The binder covers a largely helical face of a Burkholderiales ferritin, where a long stretch of leucine, valine and alanine side chains is bordered by charged and polar residues. All structures and outcomes here are computed, so each verdict reflects a prediction and not a measured affinity.

Target sequence: MSQEHGTQQHGTHQHGTQQHVIEPRESLNAQVLDMHRALTALADKVGALDTLNQRVEACTDPELKLVLASQRDTTRRQLAMLLEWTRRRDPKLDKELREALFKAGPIAAQYHYDENI

Starting design, an 86-residue minibinder: DNLDDFSPFDGLGPAERNRAQEQDFKRVVQRAANAASDIVDLVQAAEANGISTDDPDFQRQYQALKRERMRLMRRLHILPFMLFNS

Predicted starting complex, target first:
Amino acid sequence: MSQEHGTQQHGTHQHGTQQHVIEPRESLNAQVLDMHRALTALADKVGALDTLNQRVEACTDPELKLVLASQRDTTRRQLAMLLEWTRRRDPKLDKELREALFKAGPIAAQYHYDENI
Amino acid sequence: DNLDDFSPFDGLGPAERNRAQEQDFKRVVQRAANAASDIVDLVQAAEANGISTDDPDFQRQYQALKRERMRLMRRLHILPFMLFNS
């Protein structure tokens, strides 16, 4: 019946389906799911790149080494596509990347663990 | 300079520095994916319980999780350097 809780706030509209958003509920759910999918895929590609780098370094056969390096390069391209997808959908990430990329100077000066988030 | 704070990469040669940065980046990306999963769980729980996304408690939790995900994603700025320098 009532959906008001202790810290009630503005804009609460209640009906049987609990619809109050300006956008459809599935649109918000789809957005957060797709970001999760993208970041999970990104993490998988980072792991695959790490493995491929180790295999290329350890590989003794010159022909196989070239094949594995080709797979590594493909993985790098896929990482770049996933990063671009996330950048387009996250304005704060876009700002961070534009400020960091293609700059002179040490990358370590930009790599901080004490950020004003 | 104000780079006197210790860095996990200080004292490493170029090849070891690259591997250390890759391992730290792998951890950060995984943590960002985990934060995104927490957001999915929050949104799906709100949907399952009929809670509006305008609900103040939902918004407080949602924005907190988004800030954590953003904190981790800000560190993704090194990914292009890893791609270009390996």

Two binder helices make most of the contacts. Each variant mutates the current lead, meaning the best binder so far, and is compared with it.

## Variant 1: M73Y and L83N

In the binder's second helix, Met73 rests against target Leu39 and Leu93, and Leu83 against target Arg76 and Leu79. With tyrosine and asparagine in their places, predicted affinity is far lower, and the pair is dropped. No reliable binding geometry emerges. Crowding at 73 or lost nonpolar contact at 83 could be responsible.

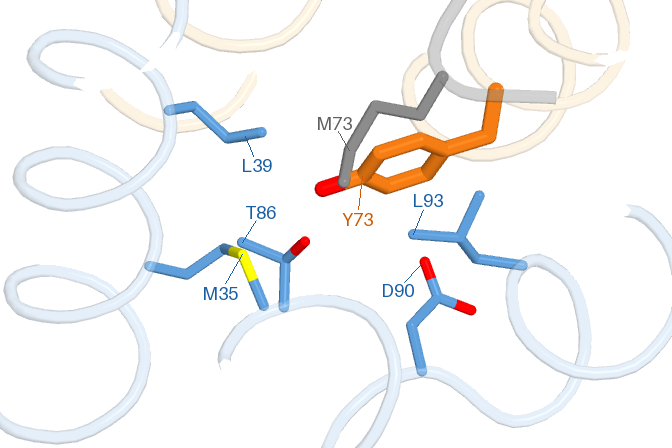
M73Y, with the old side chain gray, the new one orange and target residues, including Leu39, Thr86 and Leu93, blue. The close-ups each come from a single predicted structure, whose polar contacts are dashed; the text counts only contacts that most of the models share.

## Variant 2: F25A

Phe25, in the binder's first helix, leans on target Val46. Trimming it to alanine is predicted to boost binding greatly, and F25A is carried forward. Ala25 only grazes that valine, but binder Lys26, Glu47 and Tyr62 gain contacts with target Asp50, Asn29 and Leu28, while some others lapse. The bulky ring may have kept the helices from settling against the target.

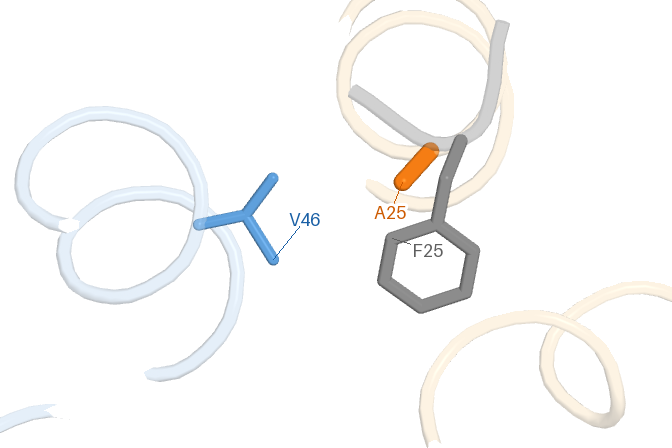
F25A beside target Val46.

## Variant 3: F81Q

Binder Phe81, in the second helix, contacts target Ile107, Gln110 and Tyr111. Glutamine here sharply reduces predicted binding, so phenylalanine stays. The binder can no longer be placed with confidence, suggesting that a flexible amide cannot replace the ring's broad nonpolar surface.

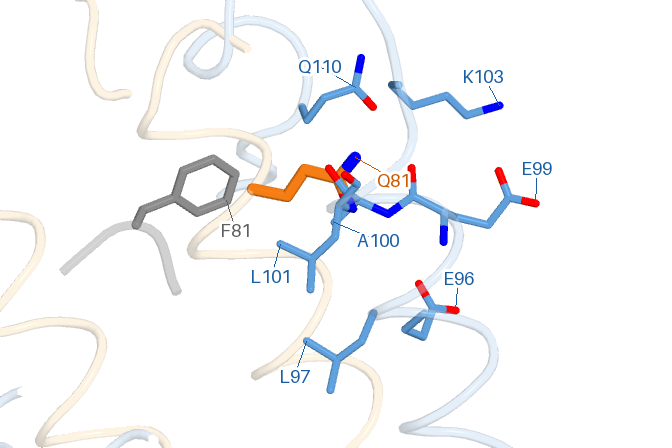
F81Q laid onto the earlier design's pose, near target Leu97, Ala100, Leu101 and Gln110.

## Variant 4: Q44M

Gln44, in the binder's first helix, only brushes target Asn29 and Leu33. The methionine variant underperforms badly in silico and is set aside. Its pose is uncertain, and the glutamine's light contacts do not explain so large a loss.

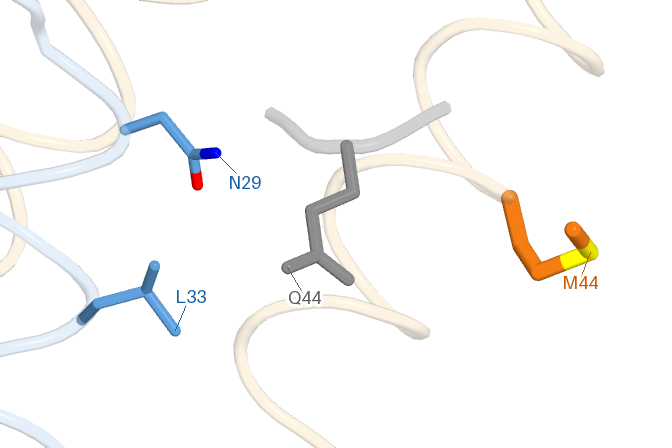
Q44M laid onto the earlier design's pose, beside target Asn29 and Leu33.

## Variant 5: P80F

Binder Pro80 sits in the second helix against target Leu83, Leu97 and Leu101. Phenylalanine is predicted to improve binding, and P80F joins F25A in the current lead. The binder shifts, with Phe80 lying among target Val46, Leu49, Leu79 and Leu83. Binder Gln44 gains a hydrogen bond to target Asn29, and binder Arg69 a salt bridge to target Asp90. The ring probably fills a hydrophobic patch beyond proline's reach, and removing proline may also steady the helix.

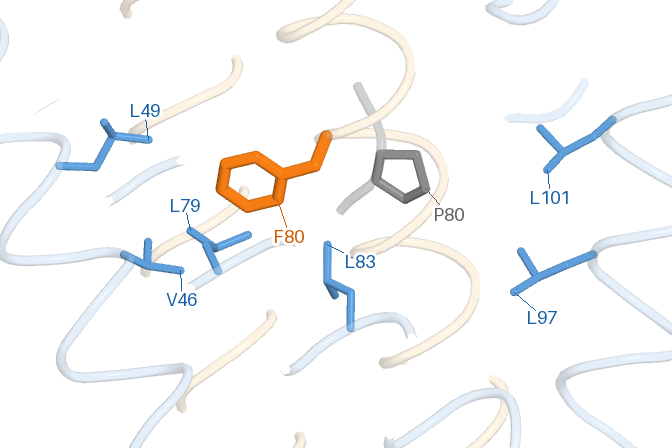
P80F with target Val46, Leu49, Leu79, Leu83, Leu97 and Leu101.

## Variant 6: F84L

Near the end of the binder's second helix, Phe84 lies against target Arg76, Leu79 and Ala80. Predicted binding is unchanged with leucine, and the current lead stands. Leu84 makes only glancing contact with target Arg76, so the ring's full packing appears dispensable.

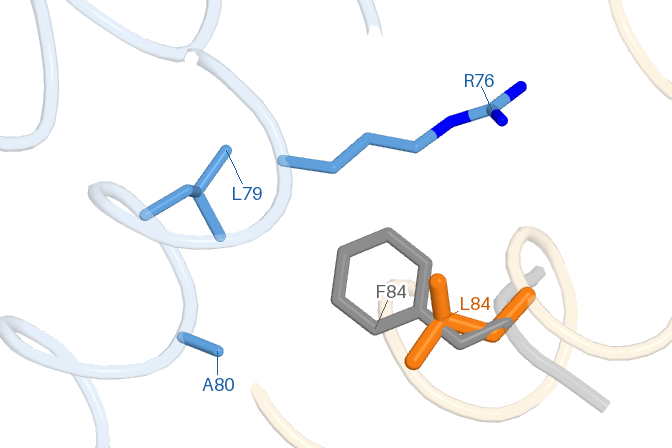
F84L near target Arg76, Leu79 and Ala80.

## Variant 7: Y62F

Binder Tyr62, in the second helix, lightly touches target Leu28 and Val32. Removing its hydroxyl leaves predicted affinity about the same, and the mutation is not kept. Phe62 nestles against target Leu28, and the hydroxyl seems to matter little.

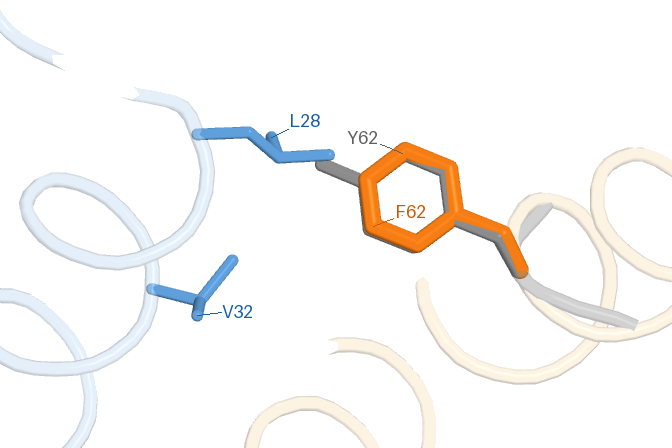
Y62F near target Leu28 and Val32, with the old binder laid onto the new pose.

## Variant 8: H77F

His77, in the binder's second helix, contacts target Leu83 and Leu97 and hydrogen-bonds to the former's backbone. Phenylalanine performs comparably in silico, so histidine remains. The new ring keeps both leucine contacts and adds target Arg87, perhaps offsetting the lost hydrogen bond.

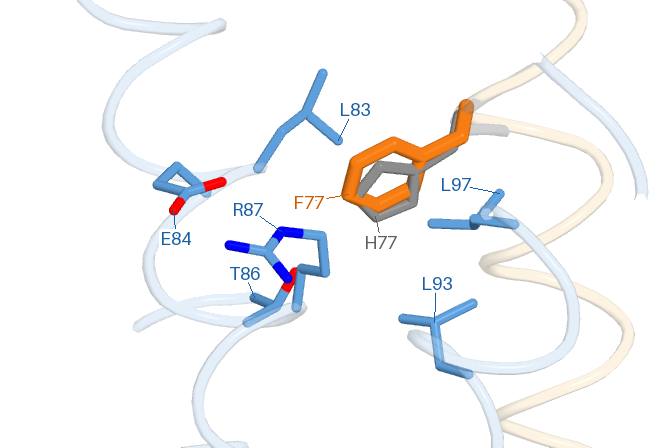
H77F among target Leu83, Arg87 and Leu97.

## Variant 9: H77M

The same binder histidine, set against target Leu83 and Leu97, becomes methionine. Predicted binding holds level, and the current lead is retained. Met77 reaches target Leu83, Arg87, Leu93 and Leu97. As with phenylalanine, wider packing seems able to substitute for the hydrogen bond.

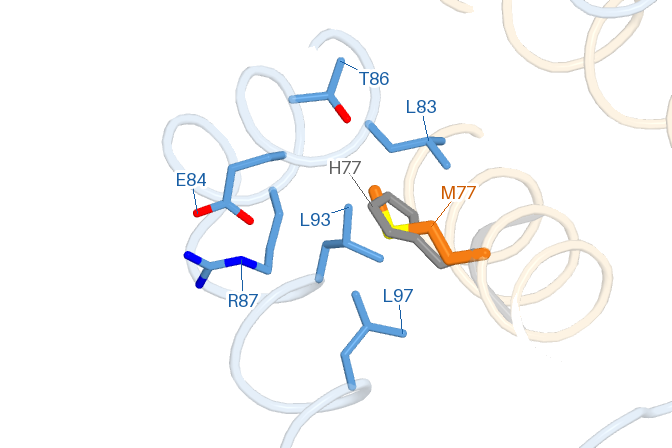
H77M among target Leu83, Arg87, Leu93 and Leu97.

## Variant 10: L3I and R27D

Leu3, in the binder's opening loop, has no persistent target contact, while first-helix Arg27 skims target Tyr113. Together, isoleucine and aspartate leave predicted affinity essentially unchanged, and neither is adopted. Ile3 meets target Pro106, and Asp27 has no steady partner. Both positions look peripheral.

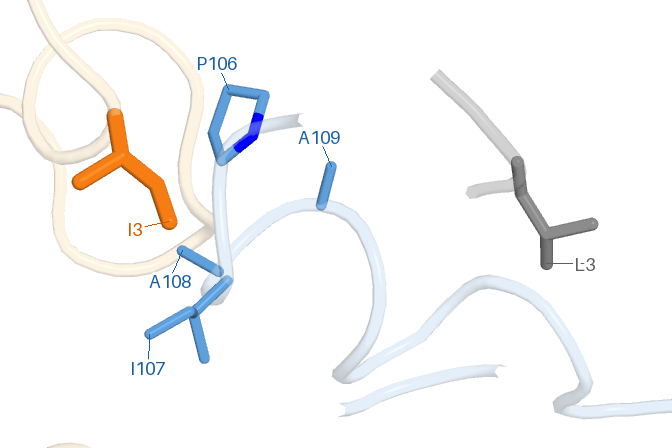
L3I near target Pro106 and Ile107, with the old binder laid onto the new pose.

## Variant 11: E22M and Q63W

Binder Glu22, in the first helix, hydrogen-bonds to target Asn53 but sits near the like charge of target Asp50. Binder Gln63, in the second, makes no lasting contact. With methionine and tryptophan, predicted affinity is higher, and both enter the current lead. Met22 lies against target Leu49 and Asp50, and Trp63 against target Lys92. Relief of charge repulsion and an aromatic face along the lysine are both plausible reasons, but neither mutation is tested alone.

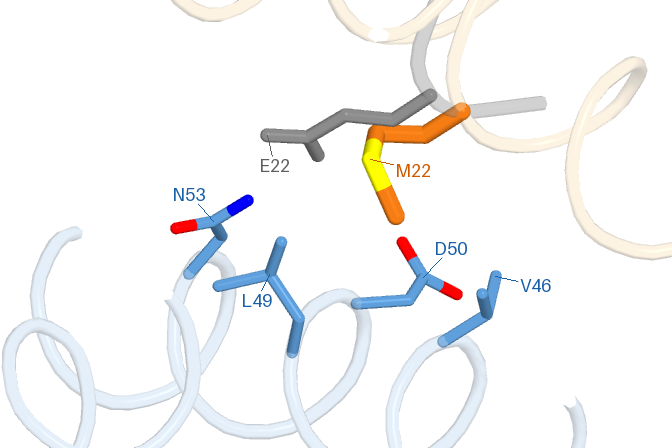
E22M with target Val46, Leu49, Asp50 and Asn53.

## Variant 12: F84Q

Binder Phe84 now rests on target Arg76. Glutamine is predicted to impair binding and is not kept. Gln84 finds no stable contact, the pose shifts, and binder Phe80 loses target Val46. Since leucine is tolerated in an earlier lead, nonpolar character probably matters more here than aromaticity.

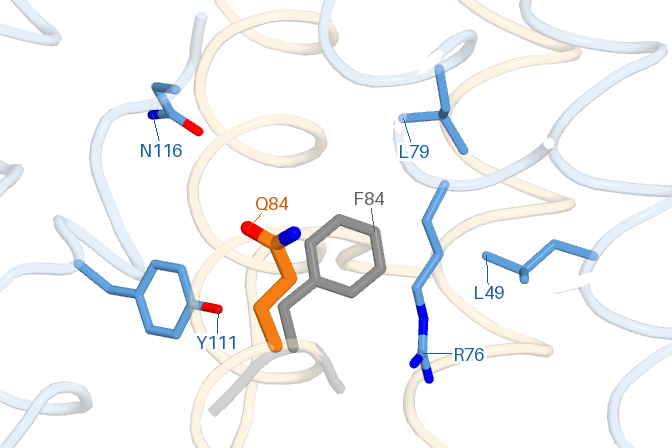
F84Q with target Leu49, Arg76 and Leu79.

## Variant 13: A32G and R69Y

Binder Ala32, in the first helix, just reaches target Leu39. Binder Arg69, in the second, lies across target Met35 and Leu39 and pairs with target Asp90. Glycine and tyrosine are predicted to diminish binding severely, and both are discarded. Gly32 still grazes the leucine, and Tyr69 keeps the packing but lacks the salt bridge. That loss, glycine's tendency to loosen helices, or both could be the cause.

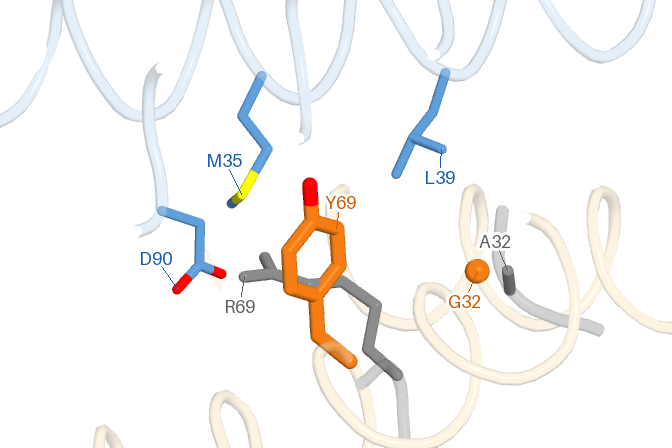
R69Y and A32G with target Met35, Leu39 and Asp90.

## Variant 14: M73A and R74M

Binder Met73 contacts target Leu39, Thr86 and Leu93, while its neighbour Arg74 forms a salt bridge with target Glu96. With alanine and methionine, predicted binding is greatly reduced, and the current lead stands. No dependable pose results. A gap left at 73 is a plausible cause, though R74M may contribute.

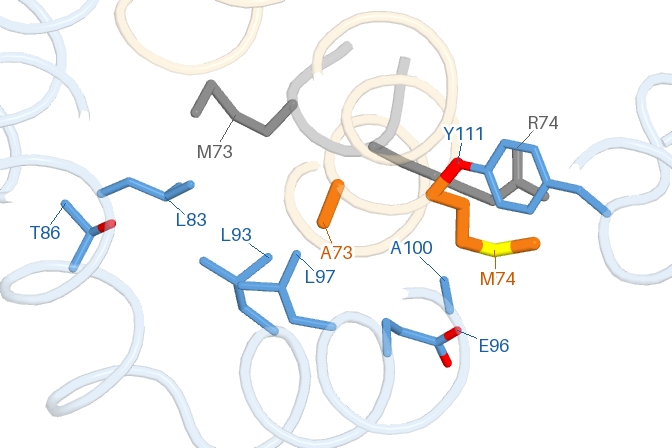
R74M and M73A with target Thr86, Leu93 and Glu96.

## Variant 15: Q23R

Gln23, in the binder's first helix, hydrogen-bonds to target Asp50. Arginine brings no appreciable change in predicted affinity, so glutamine stays. Despite its complementary charge, Arg23 holds no steady contact, possibly because it remains mobile in solvent.

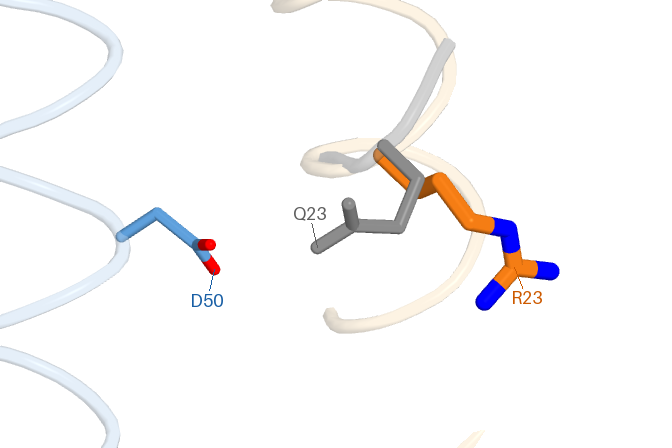
Q23R near target Asp50.

## Variant 16: A25S

Binder Ala25 sits in faint contact with target Val46. The serine variant roughly matches the current lead in silico and does not replace it. Ser25 touches the valine just as lightly. Taken with F25A, this suggests that small size matters more here than polarity.

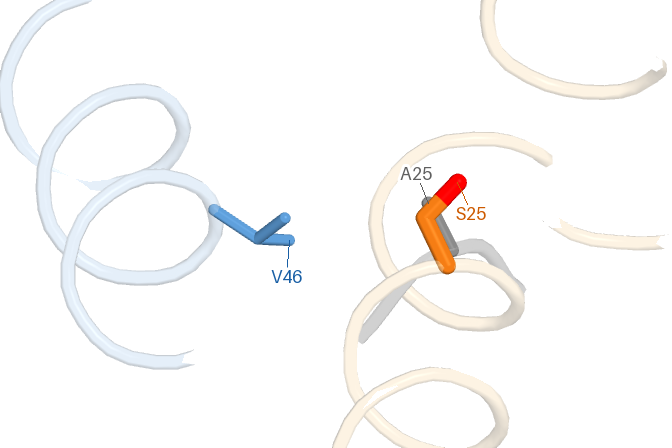
A25S beside target Val46.

## Variant 17: R74A

Binder Arg74, the salt-bridge partner of target Glu96, is cut back to alanine. Predicted binding is about the same, and arginine is retained. Ala74 only brushes target Leu93, Glu96 and Leu97, so the bridge appears expendable. This points toward M73A as the problem in variant 14, without isolating it.

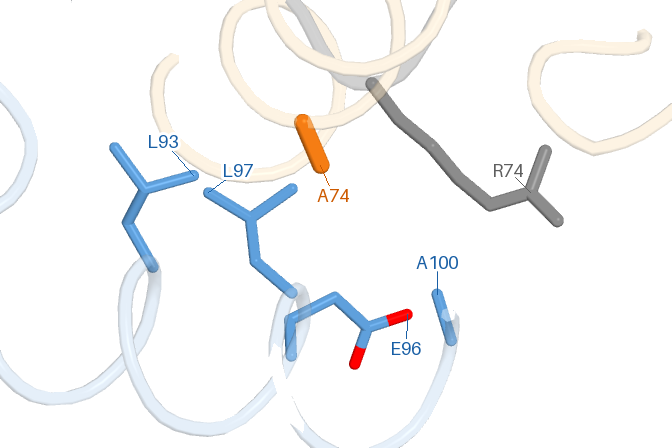
R74A with target Leu93, Glu96, Leu97 and Ala100.

## The resulting design

The best design overall is variant 11, carrying E22M, F25A, Q63W and P80F. Its predicted affinity is far higher than that of the start, and its interface is modelled with confidence.

Final sequence: DNLDDFSPFDGLGPAERNRAQMQDAKRVVQRAANAASDIVDLVQAAEANGISTDDPDFQRQYWALKRERMRLMRRLHILFFMLFNS

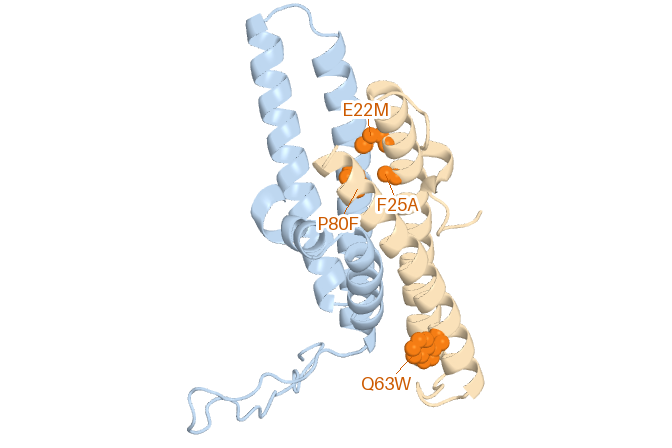
The whole final complex, with the target pale blue, the binder pale orange and side chains that differ from the start as orange spheres.

## What the predictions favor

The predictions favor a hydrophobic core on the binder's second helix: Phe80 against target Val46, Leu49, Leu79 and Leu83, Phe81 against target Leu101 and Tyr111, and a nonpolar residue at 84. Paired mutations also suggest keeping binder Met73 and the salt bridge from binder Arg69 to target Asp90. Binder position 77 accepts histidine, phenylalanine or methionine.

On the binder's first helix, they favor a small residue at 25 and glutamine over methionine at 44. Binder Val29, Val40 and Val43 supply further packing but are untested. Binder Met22 beside target Asp50 and binder Trp63 on target Lys92 are favored as a pair, while the polar contacts of binder Gln23 and Arg74 appear optional.

The binder choices to avoid, on these predictions, are a bulky ring at 25, proline at 80, methionine at 44 and a polar side chain such as glutamine at 81 or 84.